Heavy-chain and light-chain edits to an antibody Fv against antibiotic biosynthesis monooxygenase

The target is the antibiotic biosynthesis monooxygenase from Neokomagataea, possibly one domain of the full protein: MSHAVHVVAIIRVTPERAPELEAELARCLRDTRKEEGSVSYQISKDLEDIGRFTAVEEWASQAAFEAHLKAPHFQALAALSEKLEAKLDIMQLQPLDPAA
The starting antibody Fv, heavy chain (VH) then light chain (VL), each numbered sequentially along the chain shown: VH: QVQLQESGPGLVKPSETLSLTCTVSGGSISSAYNSWVRQPPGKGLEWIGYIDDDGSTYYNPSLKSRLTISVDMSKSQFSLTLSSATAADTAVYYCARDGAFIFGDHFAYWGQGTLVTVSS VL: DIVMTQSPLSLPVTPGEPASISCRSSQSLQRGNGLLRLAWYLQKPGQSPQLLIYLASIQLSGVPDRFSGSGSGTDFTLKISRVEAEDVGVYYCMQTLTPPRTFGQGTRLEIK

This is the structural model for those sequences.
């Protein structure tokens, strides 16, 4: 049985570099939603920290998530993010079960 | 593009302190973890320790009692000192830096390395 | 400390043939269902190490497609589909799950 993968990623960059990162994030968002294993994928701007972006993701399987990390649109984002010295914090999560 | 350059004396006498500095250019020194790695001649790589983006250090336990890593933000440098040097400390010393984006814990940038010989 | 064990330590290869290098860790490099905290480096003669693969299987931009990484848990493999002369050097795996970060002993790849 494949287990869904839940991910939160926090991406931070200096304020002056935020507009360039945002443009690339928007491109990555469009292409990521077309991936076969993407169950849901949203990137949002932090309303109080112009340099912070948060991705909330669900993937059908670990293999789907790993395929995403190899995708050309993710590689393009990673290359720009490295140039901009963006920091990525990524968490793989287990949703809480309210019936427990 | 981030670049790293090691500097320091190539010869250290036994029992004295080995001191090296790494200069970071093309990026902010505080935006990623910076490490020291060494390689004795003809042997493999050994991680020495790192200094993180808030100035906190983590040292390899095998060296911890003799080791200090520090940062000078104004010069964009981080430094290594290893007290009570012995012949076993003879190695090529590299500075290395984590990638800023791709999970931050894989050495994406390396200096060219500098040989330090501990000999009388 | 997590011990990283590579095999083989010496790997002579005929140009154009595939090569495979194994790396084993003394404990799982996966945090929960998370990503595998393993990297592969190549140190060419007279040079600093260079990153090839991170997270066990993700190829760094600019690294030739003939390099691939795989693995799970404690067993990891670096493959070169067709060895070229420029691939000569020492290959290291490194774990980054838990400090101290630790390297394998190295695998010397040579052309024969």
């Amino acid at each position: 049985m494949s287990h869904a993968v839940h991910v939160v990623a926090i991406i931070r960059v200096t304020p002056e570099r935020a507009p360039e990162l945002e443009a690339e994030l928007a491109r990555c968002l469009r292409d990521t939603r077309k991936e076969e294993g993407s169950v849901s994928y949203q990137i949002s701007k932090d309303l109080e920290d112009i340099g912070r972006f948060t991705a909330v993701e669900e993937w059908a399987s670990q293999a789907a998530f790993e395929a995403h990390l190899k995708a050309p649109h993710f590689q393009a984002l990673a290359a720009l993010s490295e140039k901009l010295e963006a920091k990525l914090d990524i968490m793989q999560l287990q949703p809480l079960d309210p019936a427990a | 593009q981030v670049q790293l350059q090691e500097s320091g004396p190539g010869l250290v006498k036994p029992s004295e302190t080995l001191s090296l500095t790494c200069t970071v250019s093309g990026g902010s020194i505080s935006s990623a973890y910076n490490s020291w790695v060494r390689q004795p001649p003809g042997k493999g790589l050994e991680w020495i320790g790192y200094i993180d983006d808030d100035g906190s250090t983590y040292y390899n336990p095998s060296l911890k009692s003799r080791l200090t890593i520090s940062v000078d933000m104004s010069k964009s440098q981080f430094s290594l000192t290893l007290s009570s040097a012995t012949a076993a400390d003879t190695a090529v010393y590299y500075c290395a830096r984590d990638g800023a984006f791709i999970f931050g814990d894989h050495f994406a940038y390396w200096g060219q390395g500098t040989l330090v010989t501990v000999s009388s | 400390d997590i011990v990283m064990t590579q095999s083989p330590l010496s790997l002579p290869v005929t140009p154009g043939e595939p090569a495979s290098i194994s790396c084993r860790s003394s404990q799982s490099l996966q945090r929960g269902n998370g990503l595998l905290r393993l990297a592969w480096y190549l140190q060419k003669p007279g040079q600093s190490p260079q990153l090839l693969i991170y997270l066990a299987s993700i190829q760094l931009s600019g690294v030739p497609d003939r390099f691939s990484g795989s693995g799970s848990g404690t067993d990891f493999t670096l493959k070169i589909s067709r060895v070229e002369a420029e691939d000569v050097g020492v290959y290291y795996c490194m774990q980054t799950l838990t400090p101290p970060r630790t390297f394998g002993q190295g695998t010397r790849l040579e052309i024969k």
The structures here are modelled, and every effect on binding is read from a computed score of the interface; nothing was measured at the bench.

The first variant carries the heavy-chain edit G27R, made on the starting design, which serves as the first parent. Gly27 is in CDR-H1, at the edge of the interface, with only a light contact to the target's Glu85. Arginine brings a long, positively charged side chain to a place where the target is acidic. The variant is predicted to bind about as well as the parent, so the parent stays. In the model, Arg27 forms a salt bridge with the target's Glu82, hydrogen-bonds to that residue's backbone and lies against Glu85. Why these added contacts bring no predicted gain is not clear from the contacts themselves.

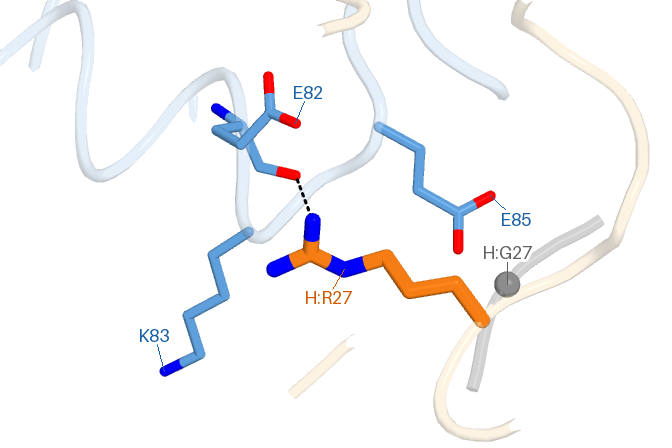
Heavy-chain G27R, with the old side chain in gray, the new one in orange and the target's Glu82, Lys83 and Glu85 in blue. Dashes in these pictures mark polar contacts in a single prediction; a bond that most other predictions lack is treated as absent in the text.

Next comes heavy-chain Y109F. Tyr109, in CDR-H3, hydrogen-bonds to the target's Glu82 and also rests its ring against it. Phenylalanine keeps the ring and drops the hydroxyl. This variant is predicted to bind worse, and the parent is kept. The new residue cannot be placed with confidence, so its contacts are unknown. A likely reason is the missing hydroxyl: without it, the side chain has no way to hydrogen-bond to Glu82.

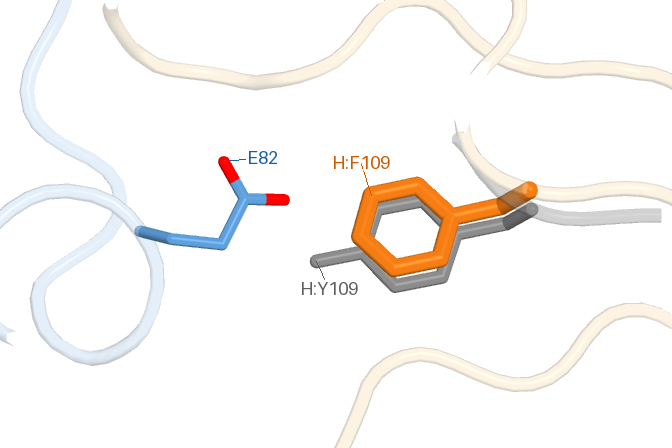
Heavy-chain Y109F beside the target's Glu82.

Heavy-chain S31Q returns to CDR-H1. Ser31 is small and polar, and makes slight contact with the target's Glu85 and Lys87. Glutamine is also polar and uncharged, but longer. The prediction is for worse binding than the parent, which remains in place. The model does not settle on a reliable position for Gln31. One possibility is that the longer side chain fits poorly in a spot where serine sits easily.

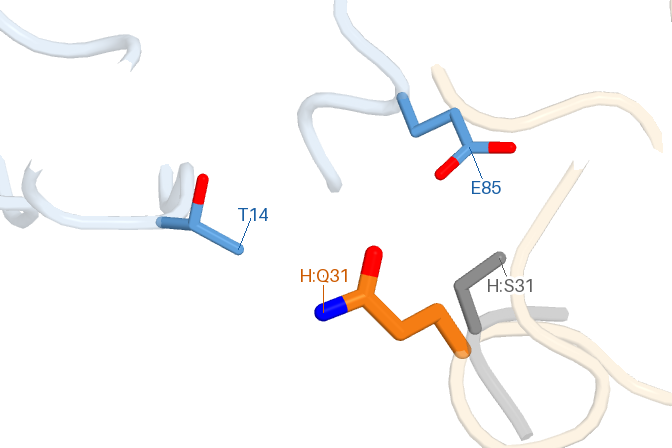
Heavy-chain S31Q near the target's Thr14 and Glu85.

The same position takes a bulky aromatic residue in heavy-chain S31Y. The starting point is again Ser31, with its slight contacts to the target's Glu85 and Lys87. Compared with the parent, the tyrosine variant is predicted to bind worse, and it is not carried forward. Tyr31 has no dependable modelled position either. Size is again the simplest explanation, since glutamine and tyrosine differ in chemistry but are both much larger than serine.

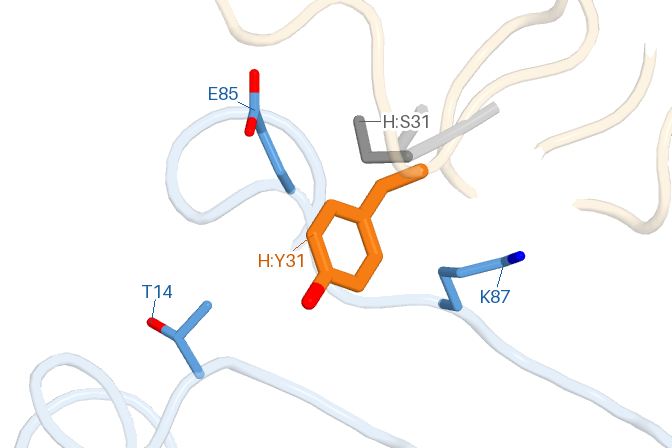
Heavy-chain S31Y, laid onto the earlier design's pose, near the target's Thr14, Glu85 and Lys87.

The light-chain edit L35H moves to CDR-L1. Leu35 is a greasy side chain that lightly meets the target's Phe65 and Leu69, both hydrophobic. Histidine keeps a moderate size but is more polar. The variant is predicted to bind worse than the parent, which stays as it is. No trustworthy placement of His35 emerges. The likely problem is polarity, as a histidine is less at home than a leucine beside phenylalanine and leucine.

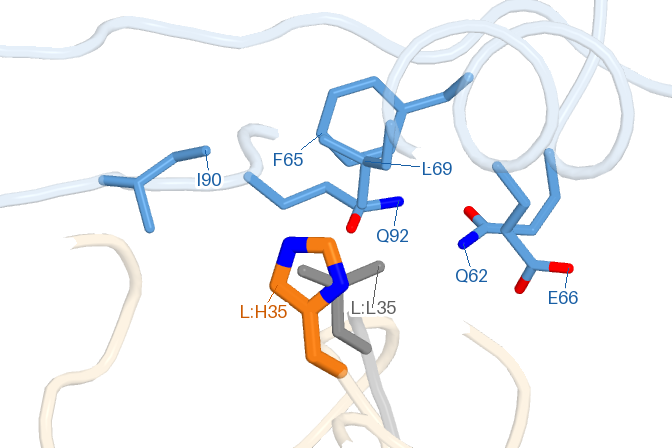
Light-chain L35H among the target's Gln62, Phe65, Glu66, Leu69, Ile90 and Gln92.

Two heavy-chain edits come together in S31D + A100R. Ser31 has its slight contacts with the target's Glu85 and Lys87. Ala100, in CDR-H3, hydrogen-bonds to Glu82 through its own backbone and lies against Glu85. The pair puts a negative charge at 31 and a long positive one at 100, with target residues of opposite charge near each. Even so, the pair is predicted to bind worse, and the parent is retained. Neither new side chain is placed reliably. Both are larger than the residues they replace, which may be the trouble, but the variant cannot show which edit does the harm.

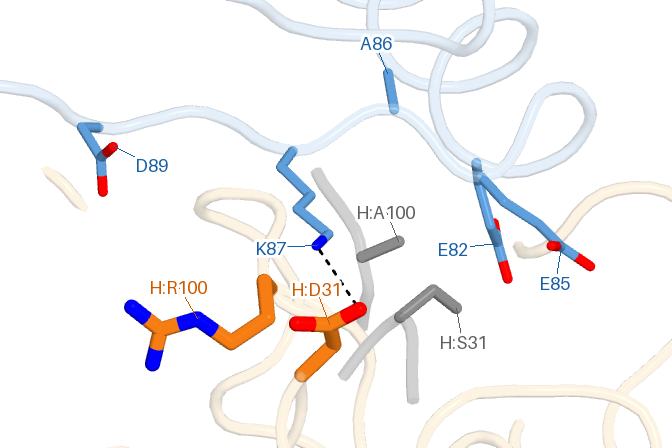
Heavy-chain S31D + A100R near the target's Glu82, Glu85, Ala86, Lys87 and Asp89.

Heavy-chain D53E is a small change in CDR-H2. Asp53 forms a salt bridge with the target's Lys87. Glutamate carries the same negative charge on a side chain one carbon longer. This variant is predicted to bind better, and it becomes the new parent. Glu53 keeps the salt bridge with Lys87, and the backbone of heavy-chain Ser31 now hydrogen-bonds to Lys87 as well. The extra length may let the acid meet the lysine more comfortably.

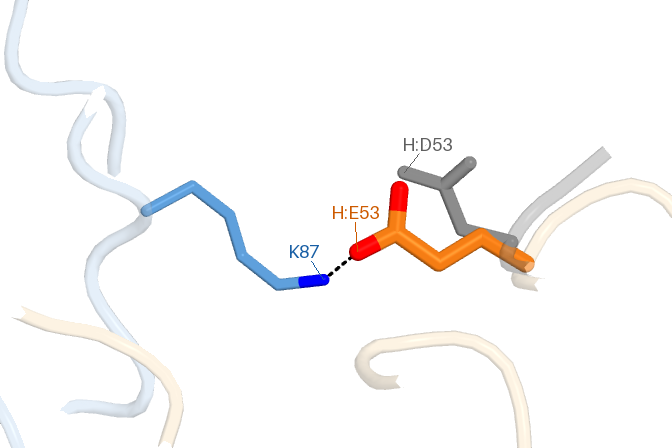
Heavy-chain D53E facing the target's Lys87.

The next variant, built on the Glu53 parent, pairs heavy-chain S31A + A32Q in CDR-H1. Ser31 now hydrogen-bonds to the target's Lys87 through its backbone, while Ala32 only lightly contacts the same lysine. One edit removes a hydroxyl; the other adds a longer polar side chain. Together they are predicted to bind better than the parent, and both are carried forward. Ala31 retains the backbone hydrogen bond to Lys87 and rests against Glu85, while Gln32 makes only a slight contact with Glu85. The backbone bond does not depend on serine's side chain, which would explain why alanine is tolerated, but the gain cannot be assigned to either edit alone.

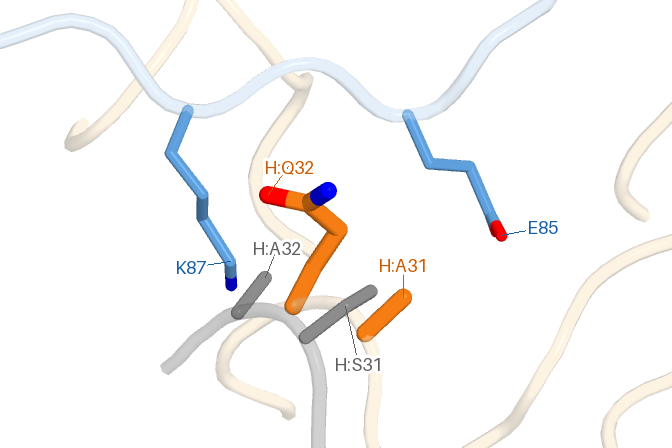
Heavy-chain S31A + A32Q near the target's Glu85 and Lys87.

Heavy-chain Q32Y + Y109R changes CDR-H1 and CDR-H3 at once. Gln32 has its slight contact with the target's Glu85, and Tyr109 hydrogen-bonds to Glu82 and lies against it. Arginine at 109 would offer a positive charge to that glutamate. The variant is predicted to bind far worse, and the parent holds. Neither new residue has a reliable modelled position. Loss of the tyrosine at 109 may contribute, though the two edits are not separated.

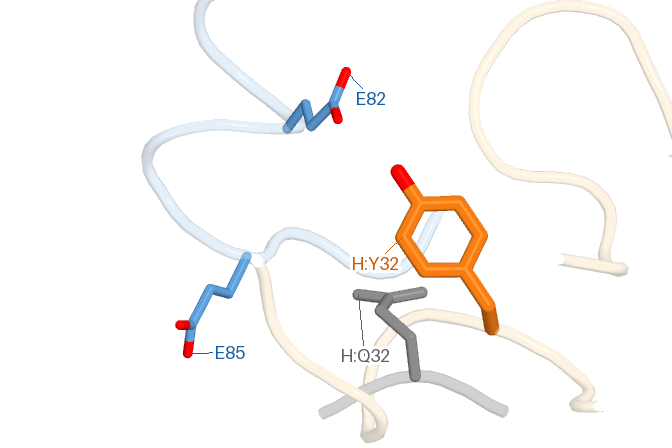
Heavy-chain Q32Y, from the variant that also carries Y109R, near the target's Glu82 and Glu85.

Heavy-chain F101G strips a side chain from CDR-H3. Phe101 lies against the target's Ile11, Phe74, Leu77, Ala78, Ser81 and Leu88, and its backbone hydrogen-bonds to the backbone of Ala86. Glycine leaves the backbone but nothing to fill the space. Binding is predicted to be far worse, and the edit is dropped. Gly101 itself is not confidently placed. The probable cause is the loss of a large aromatic group from a mostly hydrophobic surface.

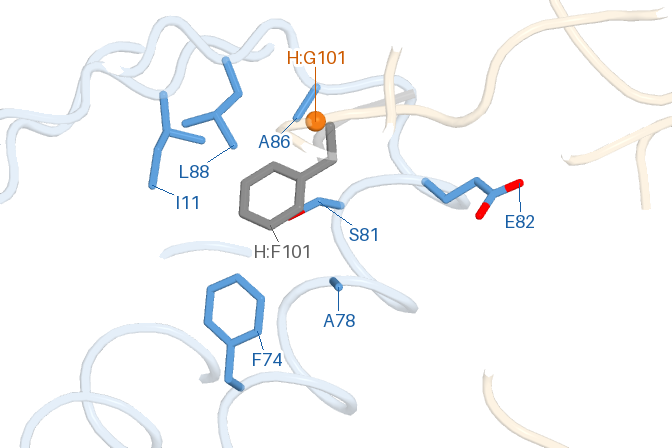
Heavy-chain F101G among the target's Ile11, Phe74, Ala78, Ser81, Glu82, Ala86 and Leu88.

In heavy-chain A31E, position 31 receives an acid. Ala31 rests against the target's Glu85, and its backbone hydrogen-bonds to Lys87. Glutamate could in principle attract that lysine, but it also comes close to another glutamate. The result is a prediction of far worse binding, so Ala31 stays in the parent. The model offers no firm position for Glu31. Its negative charge near Glu85 is a plausible reason, along with its added size.

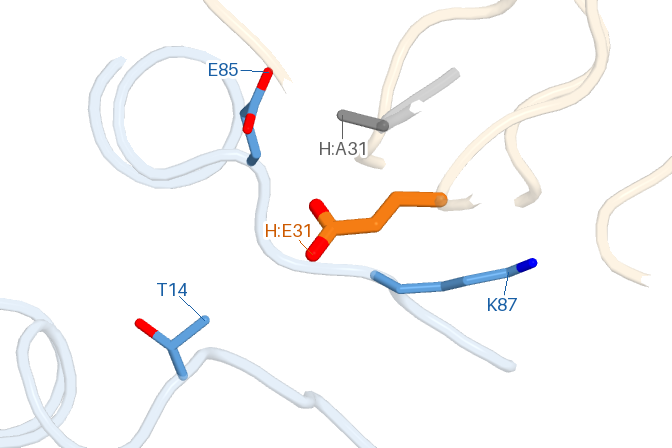
Heavy-chain A31E near the target's Thr14, Glu85 and Lys87.

Heavy-chain G99D + F103P alters two CDR-H3 residues. Gly99 lightly contacts the target's Glu82, and Phe103 lies against Ala78 and Glu82. The edits introduce an acid at 99 and replace an aromatic ring with a compact proline at 103. The pair is predicted to bind far worse, leaving the parent unchanged. Both new residues lack a dependable placement. An acid beside Glu82 and the loss of the ring are each plausible causes, and nothing here separates them.

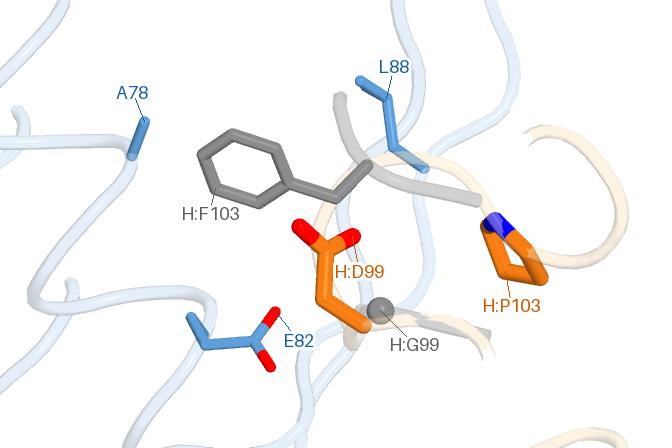
Heavy-chain G99D + F103P, laid onto the earlier design's pose, near the target's Ala78, Glu82 and Leu88.

Heavy-chain G104Q also falls in CDR-H3. Gly104 makes no lasting contact with the target. Glutamine adds a flexible, uncharged polar side chain. This variant is predicted to bind far better, and it becomes the new parent. Yet Gln104 makes only a faint contact with the target's Leu88, too little to account for the size of the effect, so the reason remains open.

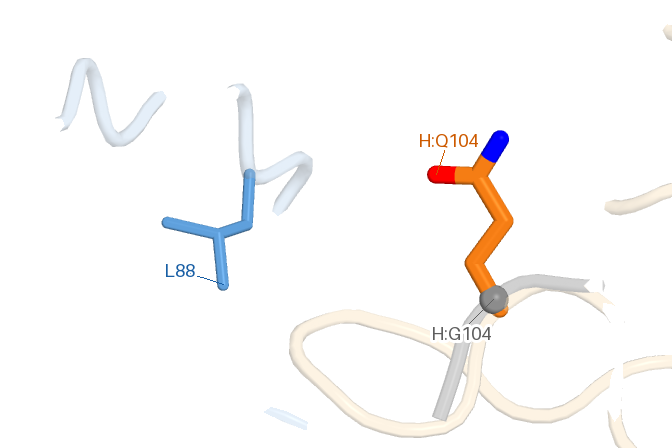
Heavy-chain G104Q near the target's Leu88.

Heavy-chain F103K + Q104W starts from that parent. Phe103 lies against the target's Ala78 and Glu82, and Gln104 touches Leu88 faintly. Lysine would bring a positive charge near Glu82, and tryptophan a large aromatic surface near Leu88. The combination is predicted to bind far worse, and neither edit is kept. No reliable position is found for either residue. Losing the ring at 103 may matter, but the harm could equally come from tryptophan at 104.

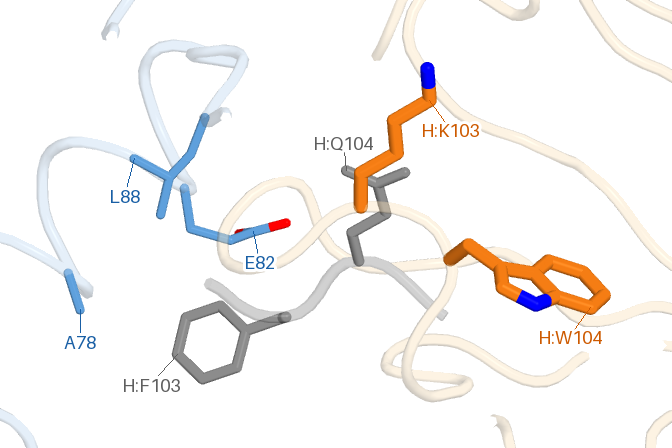
Heavy-chain F103K + Q104W, laid onto the earlier design's pose, near the target's Ala78, Glu82 and Leu88.

Heavy-chain G99S + I102M makes two milder changes in CDR-H3. Gly99 lightly contacts the target's Glu82, and Ile102 lies against Leu88. Serine adds a small hydroxyl, and methionine exchanges one hydrophobic side chain for a more flexible one. Against the parent, this variant is predicted to bind far worse, and it is set aside. Ser99 does hydrogen-bond to Glu82, but Met102 has no lasting contact with the target. Nearby, Phe101 exchanges its backbone bond with Ala86 for one to Glu82, Phe103 moves against Ile90, Ala100 no longer lies against Glu82, and the backbone bond from Ala31 to Lys87 is gone. The new hydrogen bond evidently does not make up for these losses, though which edit causes them is unresolved.

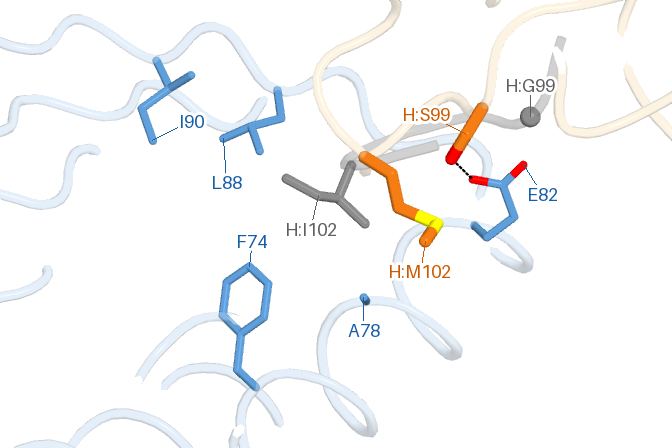
Heavy-chain G99S + I102M near the target's Phe74, Ala78, Glu82, Leu88 and Ile90.

The best design overall is the parent that holds Glu53, Ala31, Gln32 and Gln104 in the heavy chain, predicted to bind far better than the start: VH: QVQLQESGPGLVKPSETLSLTCTVSGGSISAQYNSWVRQPPGKGLEWIGYIDEDGSTYYNPSLKSRLTISVDMSKSQFSLTLSSATAADTAVYYCARDGAFIFQDHFAYWGQGTLVTVSS VL: DIVMTQSPLSLPVTPGEPASISCRSSQSLQRGNGLLRLAWYLQKPGQSPQLLIYLASIQLSGVPDRFSGSGSGTDFTLKISRVEAEDVGVYYCMQTLTPPRTFGQGTRLEIK

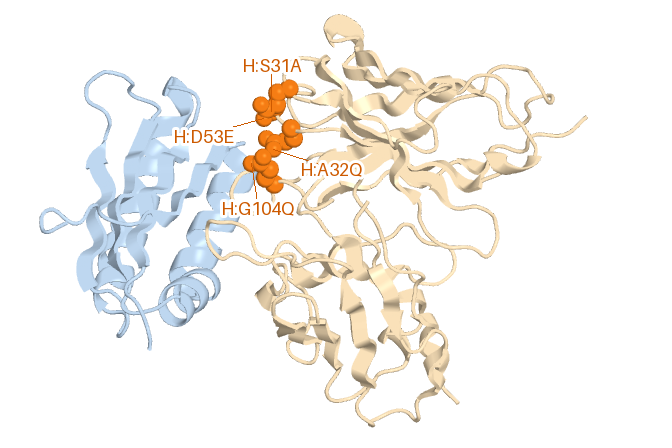
The whole final complex, with the target in pale blue, the binder in pale orange and the side chains that differ from the start as orange spheres.

The predictions favor a binder that reaches this target mainly through heavy-chain CDR-H3. Position 101 wants a large aromatic side chain against the hydrophobic patch around Ile11, Phe74, Leu77, Ala78 and Leu88; glycine there is costly. Position 109 wants tyrosine, whose hydroxyl reaches Glu82. Phenylalanine at 103 looks worth keeping, and so do glycine at 99 and isoleucine at 102, but these were changed only in pairs. Glutamine is clearly favored over glycine at 104, for reasons the contacts do not reveal.

Around that core, position 53 wants an acid to pair with Lys87, with glutamate preferred to aspartate. Position 31 wants a small, uncharged residue: glutamine, tyrosine and glutamate all do worse there. Alanine at 31 is favored alongside glutamine at 32, with their shares unknown. In the light chain, position 35 suits a hydrophobic residue better than histidine. What to avoid is bulk at 31, acids close to Glu82 and Glu85, and the assumption that an added salt bridge must help, since the one gained by arginine at 27 brings no predicted benefit.